The target was a YugN-like family protein from Paenibacillaceae.

Target sequence: MIVENTGLDGLKSDLAYLDESAEKVGFIRWQWEYYRATYDYKIEFNNDDYYLRINTRAVEGKLERPDAVLAIEAVYMGRATFPHGLEYESEIPAQVIKTANSKLTELKELLEA

Starting antibody Fv, numbered sequentially along each chain: VH: QVQLQESGPGLVKPSETLSLTCTVSGFSISSYALHWVRQAPGKGLEWLGVINDKGLPAYNTPFTSRLTISVDTSKNQFSLKLSSVTAADTAVYYCARLPSEDGDHWGQGTLVTVSS VL: EIVLTQSPDFQSVTPKEKVTITCRASQSVLDYLHWYQQKPDQSPKLLIKHTSELLSGIPSRFSGSGSGTDFTLTINSLEAEDAATYYCQQSFIPPFTFGQGTKLEIK

Here is the predicted structure of the unmutated complex.
């Protein structure tokens, strides 16, 4: 599902600071394309795994450089499929949504500091 | 100057493991996600999987039990192993960097035939 | 997984005609939809990334449009060299699936 009204969409940070901030909250950075980075937070609940995933895009510089500027494009989540896929057919439990929102708030506060 | 090149046996017996290597030049393998894509003769493109810049893979659903993608950063190479092959695994196998700021980069493809 | 369904599977076309190929996703991929061209015995080649961003060196007769689940590749005035198979691919979430392909031939 797309997570809306996070206050994160369009926020910018250099790669080094975004990585540091995301790591403090518990996200792990993934890179699927040359100038797109994806940040994952895994939430375990009732024997299922869920990913909270943030897509970013380099708007200045390149992902090879710590001073590249990334903008947040999307926040979404789903039930994890092996090894790092998502599916959207399953409803997401309310407790998982609550945890995801807490982590998004933590990240937003770090990026706005 | 960005190049990817597939290598490995062109013939594999049924039930054995298909093993391919992609050798990369013109960029650091640890800076990009890298993909395996195959195409059976006369058929469409089939995405097999990706390995990200941290060495963590994601596989297409039908292959999760048979496919292993791994990276050797010291050799600037990444590899594909597909176990328990059948004739249905006969295809041209491509390694690729997809998509990127300056477009896409594909190997030339290597045909692997699964036959007795 | 996200299934991409292309239409048509095959089309025989006359040079100078406008050609439209569609790609429908089983769920939203935002703008993470890309178009590839593949000629016989060649590797695929990216034409358009992120729905509508034309790659450098690709003729301006190619264009892409759409969003979410419905996407279109347009060839405004077909040339003989455009005879090829065209694939859409989504890169929103793994698995990064391809459509089944659309083969264009010249009449």
């Amino acid at each position: 599902m797309i997570v809306e009204n996070t206050g994160l969409d369009g926020l910018k940070s250099d790669l080094a600071y975004l990585d540091e901030s995301a790591e403090k909250v518990g996200f792990i950075r993934w890179q699927w394309e040359y100038y797109r980075a994806t940040y994952d937070y895994k939430i375990e609940f009732n024997n299922d795994d869920y990913y909270l995933r943030i897509n970013t895009r380099a708007v200045e510089g390149k992902l090879e450089r710590p001073d590249a500027v990334l903008a947040i494009e999307a926040v979404y989540m789903g039930r994890a499929t092996f090894p790092h896929g998502l599916e959207y057919e399953s409803e997401i439990p309310a407790q998982v949504i609550k945890t995801a929102n807490s982590k998004l708030t933590e990240l937003k506060e770090l990026l706005e500091a | 100057q960005v190049q990817l090149q597939e290598s490995g046996p062109g013939l594999v017996k049924p039930s054995e493991t298909l093993s391919l290597t992609c050798t990369v030049s013109g960029f650091s393998i640890s800076s990009y996600a890298l993909h395996w894509v195959r195409q059976a003769p006369g058929k469409g493109l089939e995405w097999l999987g990706v390995i990200n810049d941290k060495g963590l893979p994601a596989y297409n659903t039908p292959f999760t039990s048979r496919l292993t993608i791994s990276v050797d950063t010291s050799k600037n190479q990444f590899s594909l192993k597909l176990s328990s092959v059948t004739a249905a695994d006969t295809a041209v196998y491509y390694c690729a960097r997809l998509p990127s700021e300056d477009g896409d980069h594909w190997g030339q493809g290597t045909l692997v035939t699964v036959s007795s | 997984e996200i299934v991409l369904t292309q239409s048509p599977d095959f089309q025989s076309v006359t040079p100078k005609e406008k050609v439209t190929i569609t790609c429908r996703a089983s769920q939203s991929v935002l703008d993470y939809l890309h178009w590839y061209q593949q000629k016989p015995d060649q590797s695929p080649k990216l034409l358009i990334k992120h729905t509508s961003e034309l790659l450098s060196g690709i003729p301006s007769r190619f264009s892409g449009s759409g969003s979410g689940t419905d996407f279109t590749l347009t060839i405004n005035s077909l040339e003989a060299e455009d005879a090829a198979t065209y694939y859409c691919q989504q890169s929103f979430i793994p698995p990064f699936t391809f459509g089944q392909g659309t083969k264009l031939e010249i009449k």

All structures and binding effects described here were predicted by computation, and none was measured.

## Step 1

The heavy-chain swaps A33S + L56Q were predicted to improve binding and became the running best. In CDR-H1, Ser33 kept alanine's contact with target Trp32 and added a hydrogen bond to the backbone of target Gln31. In CDR-H2, Gln56 lay against target Trp30, as leucine had. A small hydroxyl beside an available backbone group may have helped, although neither swap was tested alone.

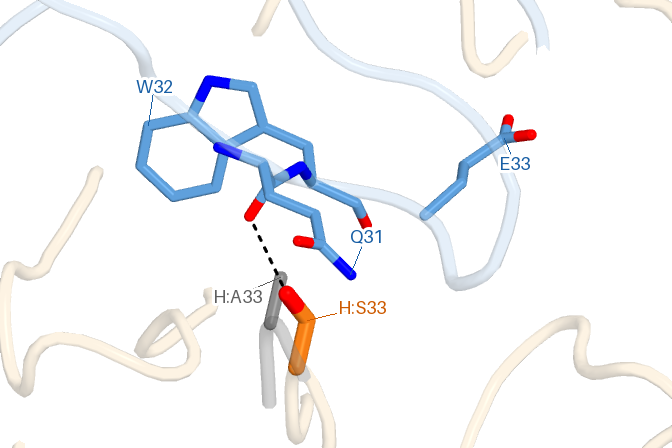
Heavy-chain A33S is shown with the old side chain in gray, the new one in orange, and target Gln31, Trp32 and Glu33 in blue. Here and below, any dashes link polar atoms that lie close in one sampled model; the text goes by what most predictions agree on, which may be fewer bonds.

## Step 2

Computed binding went up with heavy-chain Y32D + light-chain F96W, and both were carried forward. Asp32 in CDR-H1 preserved the contact with target Tyr34. In CDR-L3, phenylalanine had touched target Trp32, whereas the larger Trp96 also reached target Glu33. The broader ring may have filled the interface better, but its effect could not be separated from that of its partner.

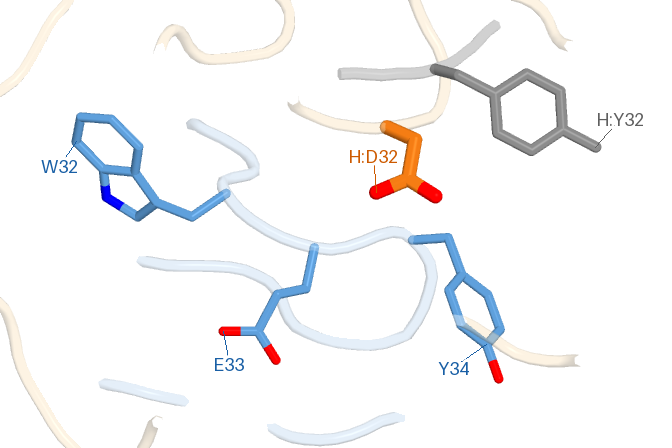
Heavy-chain Y32D is shown beside target Trp32, Glu33 and Tyr34.

## Step 3

Heavy-chain K54L + light-chain Y32R produced a large predicted loss and was discarded. Lys54 in CDR-H2 had hydrogen-bonded to the backbone of target Arg29, while Tyr32 in CDR-L1 had rested against target Arg36 and Glu73, hydrogen-bonding to the latter. The variant could not be placed reliably on the target, so repulsion between the new arginine and target Arg36 remained a conjecture.

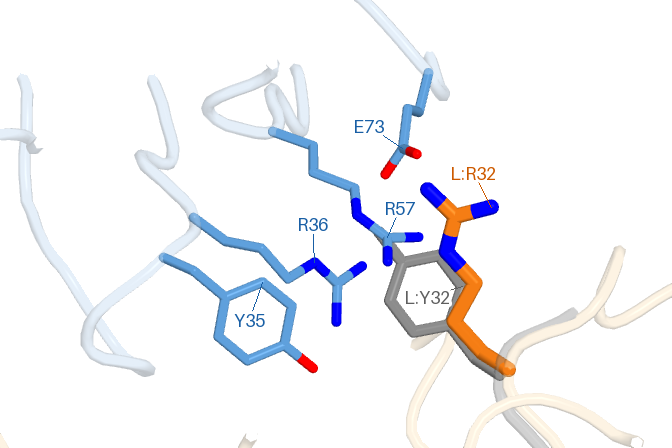
Light-chain Y32R is overlaid on the earlier design's pose, beside target Tyr35, Arg36, Arg57 and Glu73.

## Step 4

Predicted affinity decreased sharply with heavy-chain K54E + light-chain D31Q. Heavy-chain Glu54 made no lasting contact in place of lysine's backbone hydrogen bond. In CDR-L1, neutral Gln31 gave up aspartate's salt bridge to target Arg57 and only grazed target Arg57 and Glu73. The binder also shifted, and either lost interaction could have contributed.

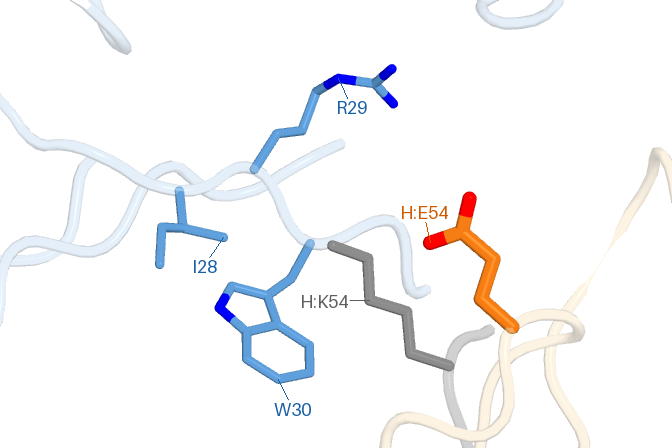
Heavy-chain K54E is shown near target Ile28, Arg29 and Trp30.

## Step 5

Heavy-chain P57V left computed binding essentially unchanged and was not adopted. Valine at this CDR-H2 position met target Pro83 just as proline had, suggesting that another compact, nonpolar side chain could serve in this background.

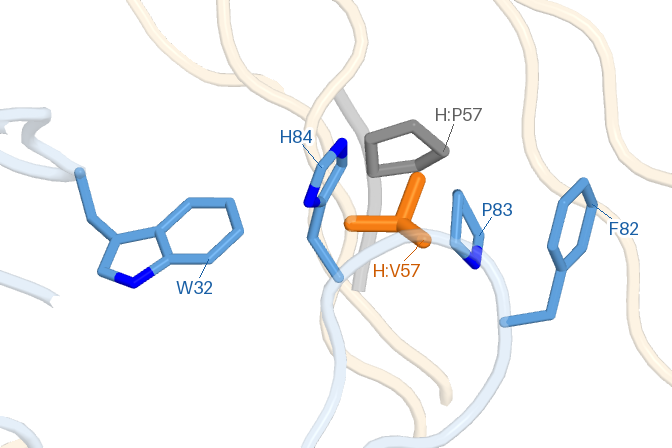
Heavy-chain P57V appears with target Trp32, Phe82, Pro83 and His84.

## Step 6

Heavy-chain S100L + light-chain F92W was predicted to impair binding severely. Leu100 in CDR-H3 failed to maintain serine's contact with target Tyr34. In CDR-L3, Trp92 retained the backbone hydrogen bonds to target Arg36 and Asn55 and the contact with target Ala74, but exchanged target Ile2 for Glu73. Both swaps added bulk, and either may have fitted poorly.

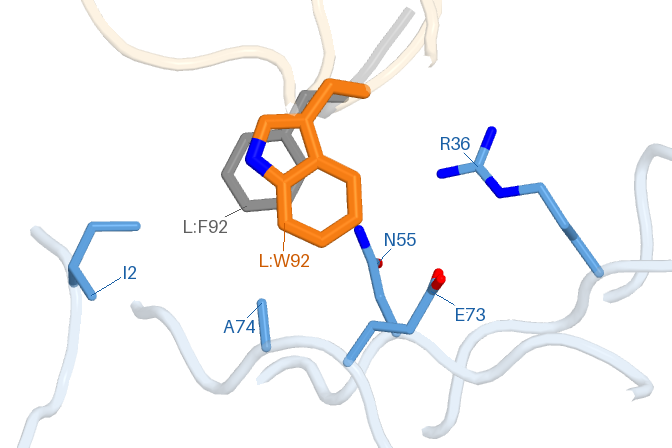
Light-chain F92W is shown among target Ile2, Arg36, Asn55, Glu73 and Ala74.

## Step 7

With heavy-chain N52E + light-chain F92H, the design was less likely to bind, by the model. Glu52 in CDR-H2 stayed against target Trp32 but brought a charge beside its ring. Light-chain His92 kept the backbone hydrogen bonds while losing phenylalanine's contacts with target Ile2 and Ala74. The more polar ring may have suited that nonpolar patch less well, though the glutamate could also have been responsible.

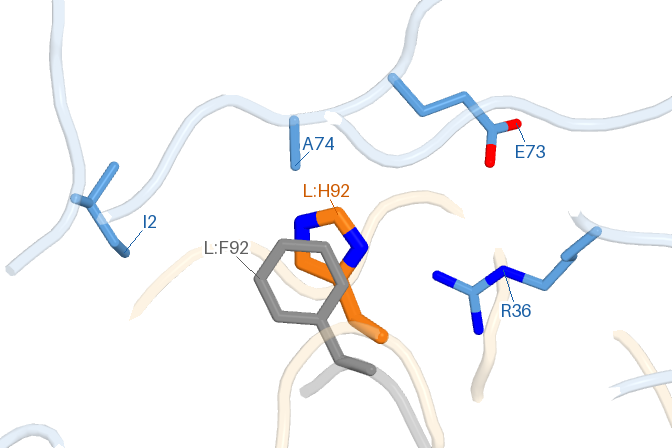
Light-chain F92H is shown with target Ile2, Arg36, Glu73 and Ala74.

## Step 8

Heavy-chain D53N gave a predicted gain and joined the running best. Asp53 in CDR-H2 had touched target Gln31 and hydrogen-bonded to its backbone, whereas Asn53 had no persistent target contact. Neighbouring heavy-chain Asn52 bonded to that backbone instead. Removing a charge may have eased burial of the loop, but the contacts alone did not explain the gain.

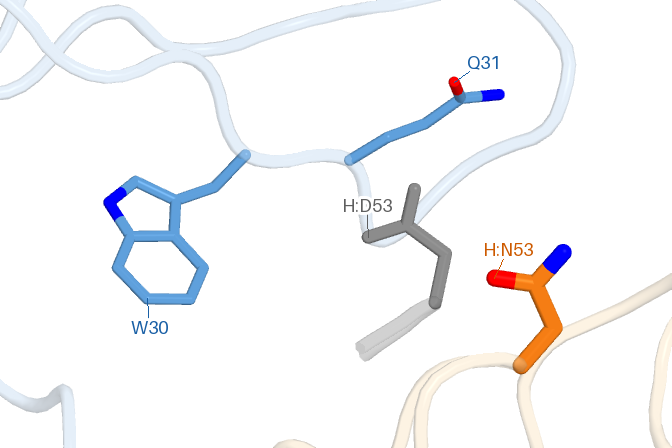
Heavy-chain D53N appears beside target Trp30 and Gln31.

## Step 9

Computed binding went down steeply with heavy-chain P57T. Threonine lost proline's contact with target Pro83 and only brushed target Trp32 and His84. Because similarly shaped valine had been tolerated, the polar hydroxyl was a plausible cause, although valine had been tested before heavy-chain D53N was adopted.

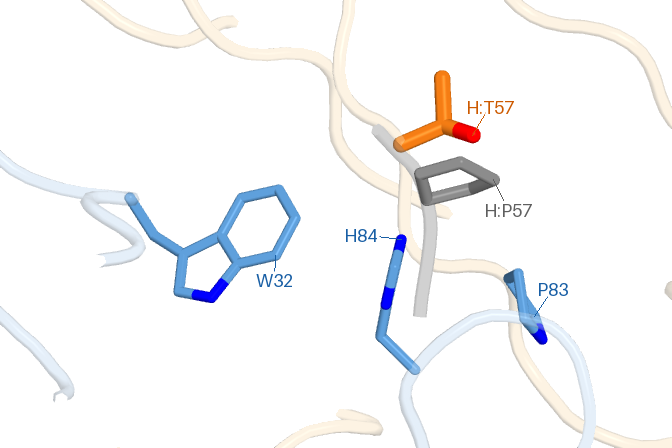
Heavy-chain P57T is shown with target Trp32, Pro83 and His84.

## Step 10

Heavy-chain P57Y + light-chain W96F decreased predicted affinity. Heavy-chain Tyr57 still met target Pro83, and the restored light-chain Phe96 lay against target Trp32, where tryptophan had by then only skimmed target Glu33. The binder moved, however, and light-chain Tyr32 lost its packing against target Tyr35 and Glu73. The cost may therefore have arisen away from the swapped positions.

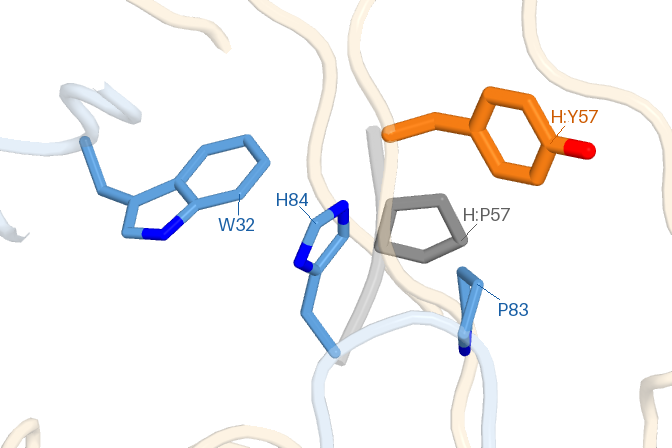
Heavy-chain P57Y appears near target Trp32, Pro83 and His84.

## Step 11

Heavy-chain P57H + E101V brought a large predicted loss. Heavy-chain His57 remained against target Pro83 and Val101 in CDR-H3 against target Tyr34, but valine could not replace glutamate's salt bridge to target Lys62. The binder was also displaced. The missing charge pair offered one explanation, and removal of the loop-stiffening proline another.

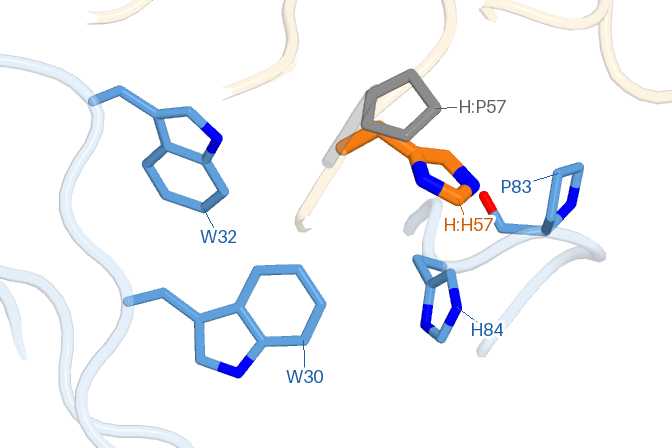
Heavy-chain P57H is shown among target Trp30, Trp32, Pro83 and His84.

## Step 12

Light-chain S91N made no appreciable difference to predicted affinity, and serine was retained. Both residues hydrogen-bonded to target Arg36 through the CDR-L3 backbone, which probably explained why a modest change of side chain mattered little.

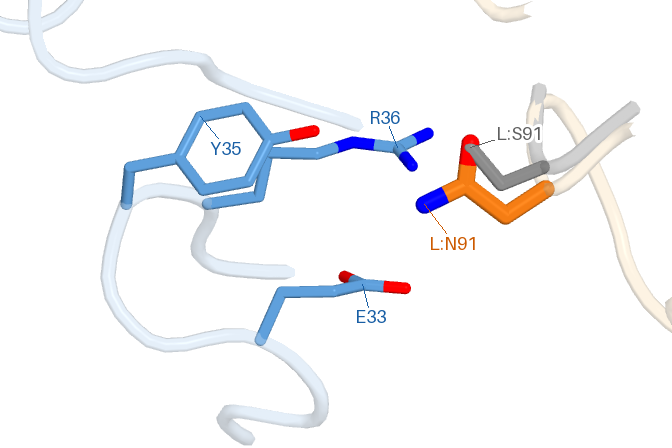
Light-chain S91N is shown beside target Glu33, Tyr35 and Arg36.

## Step 13

Heavy-chain P57V + light-chain S91Y made the design far less likely to bind, by the model. Light-chain Tyr91 kept the backbone bond and pressed against target Glu33 and Arg36, but the binder shifted. Light-chain Asp31 lost its salt bridge to target Arg57, and heavy-chain Val57 came away from target Pro83. Valine's earlier neutrality pointed to crowding by tyrosine, although the background had since changed.

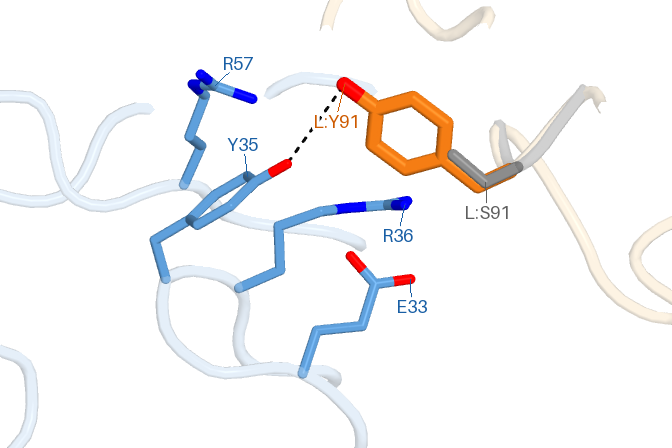
Light-chain S91Y appears with target Glu33, Tyr35, Arg36 and Arg57.

## Step 14

Light-chain L30Y was predicted to impair binding greatly. Leu30 in CDR-L1 had rested against target Glu73, whereas tyrosine made only glancing contact with target Ile2. Nearby light-chain Tyr32 also parted from target Tyr35, suggesting that the larger, rigid ring disturbed the seating of the loop.

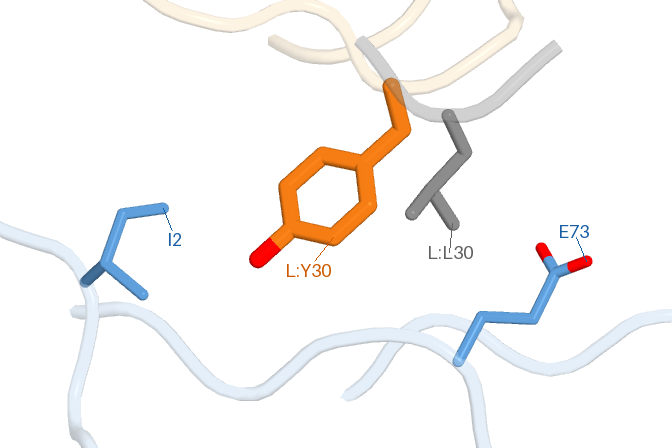
Light-chain L30Y is shown near target Ile2 and Glu73.

## Step 15

With light-chain P95Y, computed binding went down. Pro95 in CDR-L3 had scarcely reached target Tyr88, while tyrosine settled against target Leu86. Hydrogen bonds were lost elsewhere, from heavy-chain Asn52 to target Gln31 and from light-chain His50 to target Tyr35. Proline's influence on loop shape may have been worth more than the added packing.

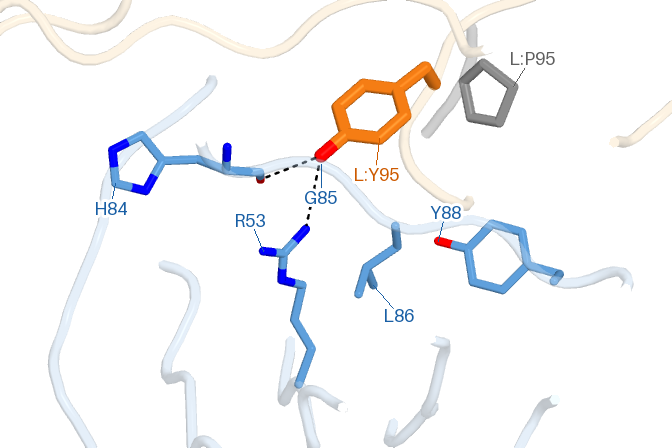
Light-chain P95Y is shown among target Arg53, His84, Gly85, Leu86 and Tyr88.

## Step 16

The light-chain framework swap K49V caused a large decrease in predicted affinity. Lysine had only grazed target Tyr34, and valine made no stable contact. Nevertheless, the binder repositioned, separating heavy-chain Asn52 from target Gln31 and Trp32, and heavy-chain Pro57 from target Pro83. The local contact was too faint to explain this, suggesting an indirect role for lysine in supporting the loops.

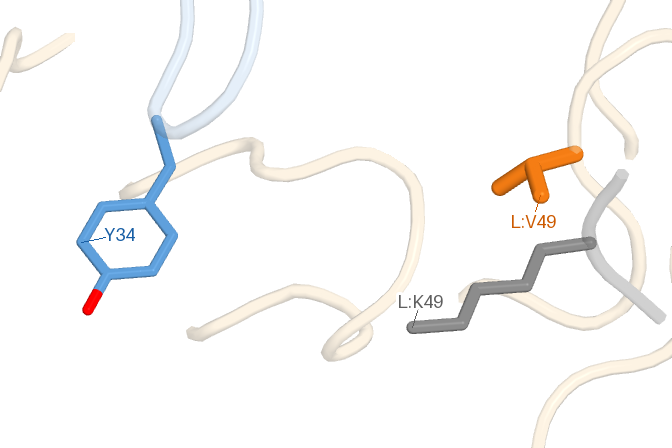
Light-chain K49V appears beside target Tyr34.

## Step 17

Heavy-chain V50L + N52I resulted in a predicted loss. Both CDR-H2 positions still touched target Trp32, but isoleucine replaced asparagine's hydrogen bond to the target Gln31 backbone with simple packing. The binder moved, and the same loop lost contacts with target Trp30 and Pro83. Extra hydrophobic bulk apparently did not compensate for the earlier fit.

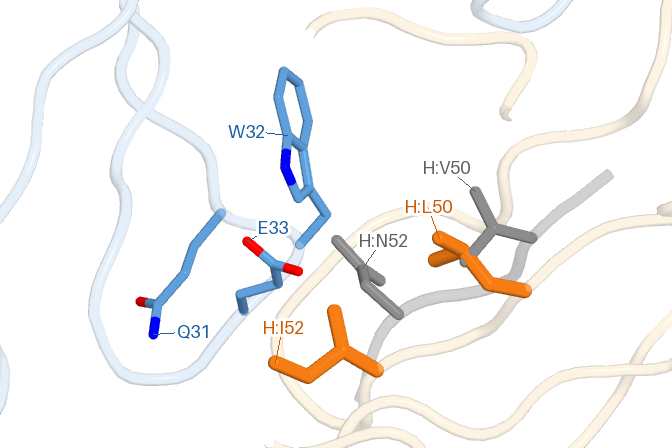
Heavy-chain V50L + N52I is shown with target Gln31, Trp32 and Glu33.

## Step 18

Predicted affinity increased with heavy-chain Q56N, which was retained. Asparagine lay against target Trp30, as glutamine had. The shorter amide may have lost less flexibility on meeting the ring, but the unchanged contacts did not reveal a cause.

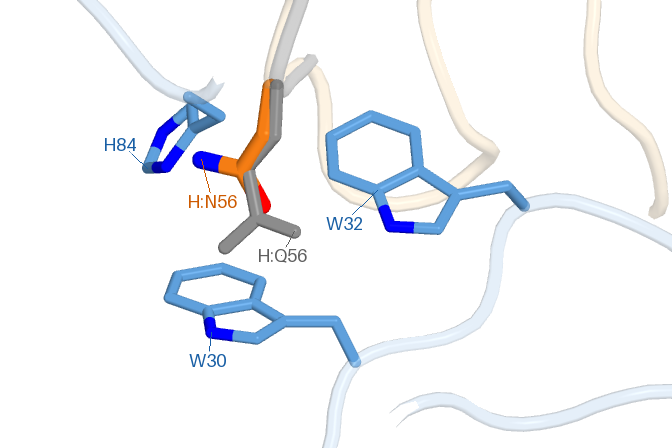
Heavy-chain Q56N is shown beside target Trp30, Trp32 and His84.

## The resulting design

The best design overall came from step 18 and carried heavy-chain Y32D + A33S + D53N + L56N with light-chain F96W. Its predicted binding was far better than that of the starting design, and its interface was modelled with confidence.

Final sequence: VH: QVQLQESGPGLVKPSETLSLTCTVSGFSISSDSLHWVRQAPGKGLEWLGVINNKGNPAYNTPFTSRLTISVDTSKNQFSLKLSSVTAADTAVYYCARLPSEDGDHWGQGTLVTVSS VL: EIVLTQSPDFQSVTPKEKVTITCRASQSVLDYLHWYQQKPDQSPKLLIKHTSELLSGIPSRFSGSGSGTDFTLTINSLEAEDAATYYCQQSFIPPWTFGQGTKLEIK

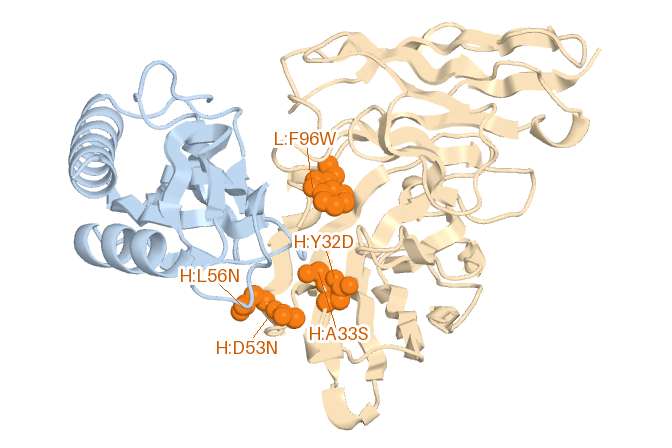
The final complex is shown with the target in pale blue, the binder in pale orange, and side chains that differ from the start as orange spheres.

## What the predictions favored

On the heavy chain, the predictions favored compact residues around the target segment from Trp30 to Trp32. Heavy-chain Ser33 and Asn52 hydrogen-bonded to its backbone, while heavy-chain Val50, Asn56 and Ala58 met its rings. The only gains isolated by single swaps came from neutral asparagines at heavy-chain positions 53 and 56. Heavy-chain Pro57 and Tyr59 covered target Pro83, and only valine ever replaced that proline without a predicted loss. In CDR-H3, Pro99 met target Glu33, and acidic Glu101 paired with target Lys62.

On the light chain, the favored design kept an acid at position 31 opposite target Arg57, a tyrosine at 32 against target Tyr35, Arg36 and Glu73, and a histidine at 50 bonded to target Tyr35. CDR-L3 offered its backbone to target Arg36 and Asn55, with a small polar residue at 91 and phenylalanine at 92. Light-chain Ile93 and Pro94 supplied nonpolar packing against target Tyr76, and light-chain Trp96 reached target Glu33.

The predictions disfavored tyrosine at light-chain positions 30 and 95, valine at light-chain 49 and threonine at heavy-chain 57. Paired swaps argued, less conclusively, against removing the salt-bridging acids, replacing heavy-chain Asn52 or Lys54, replacing light-chain Tyr32 or Phe92, or placing a large ring at light-chain 91. Added local packing tended not to help computed binding when established contacts elsewhere were lost.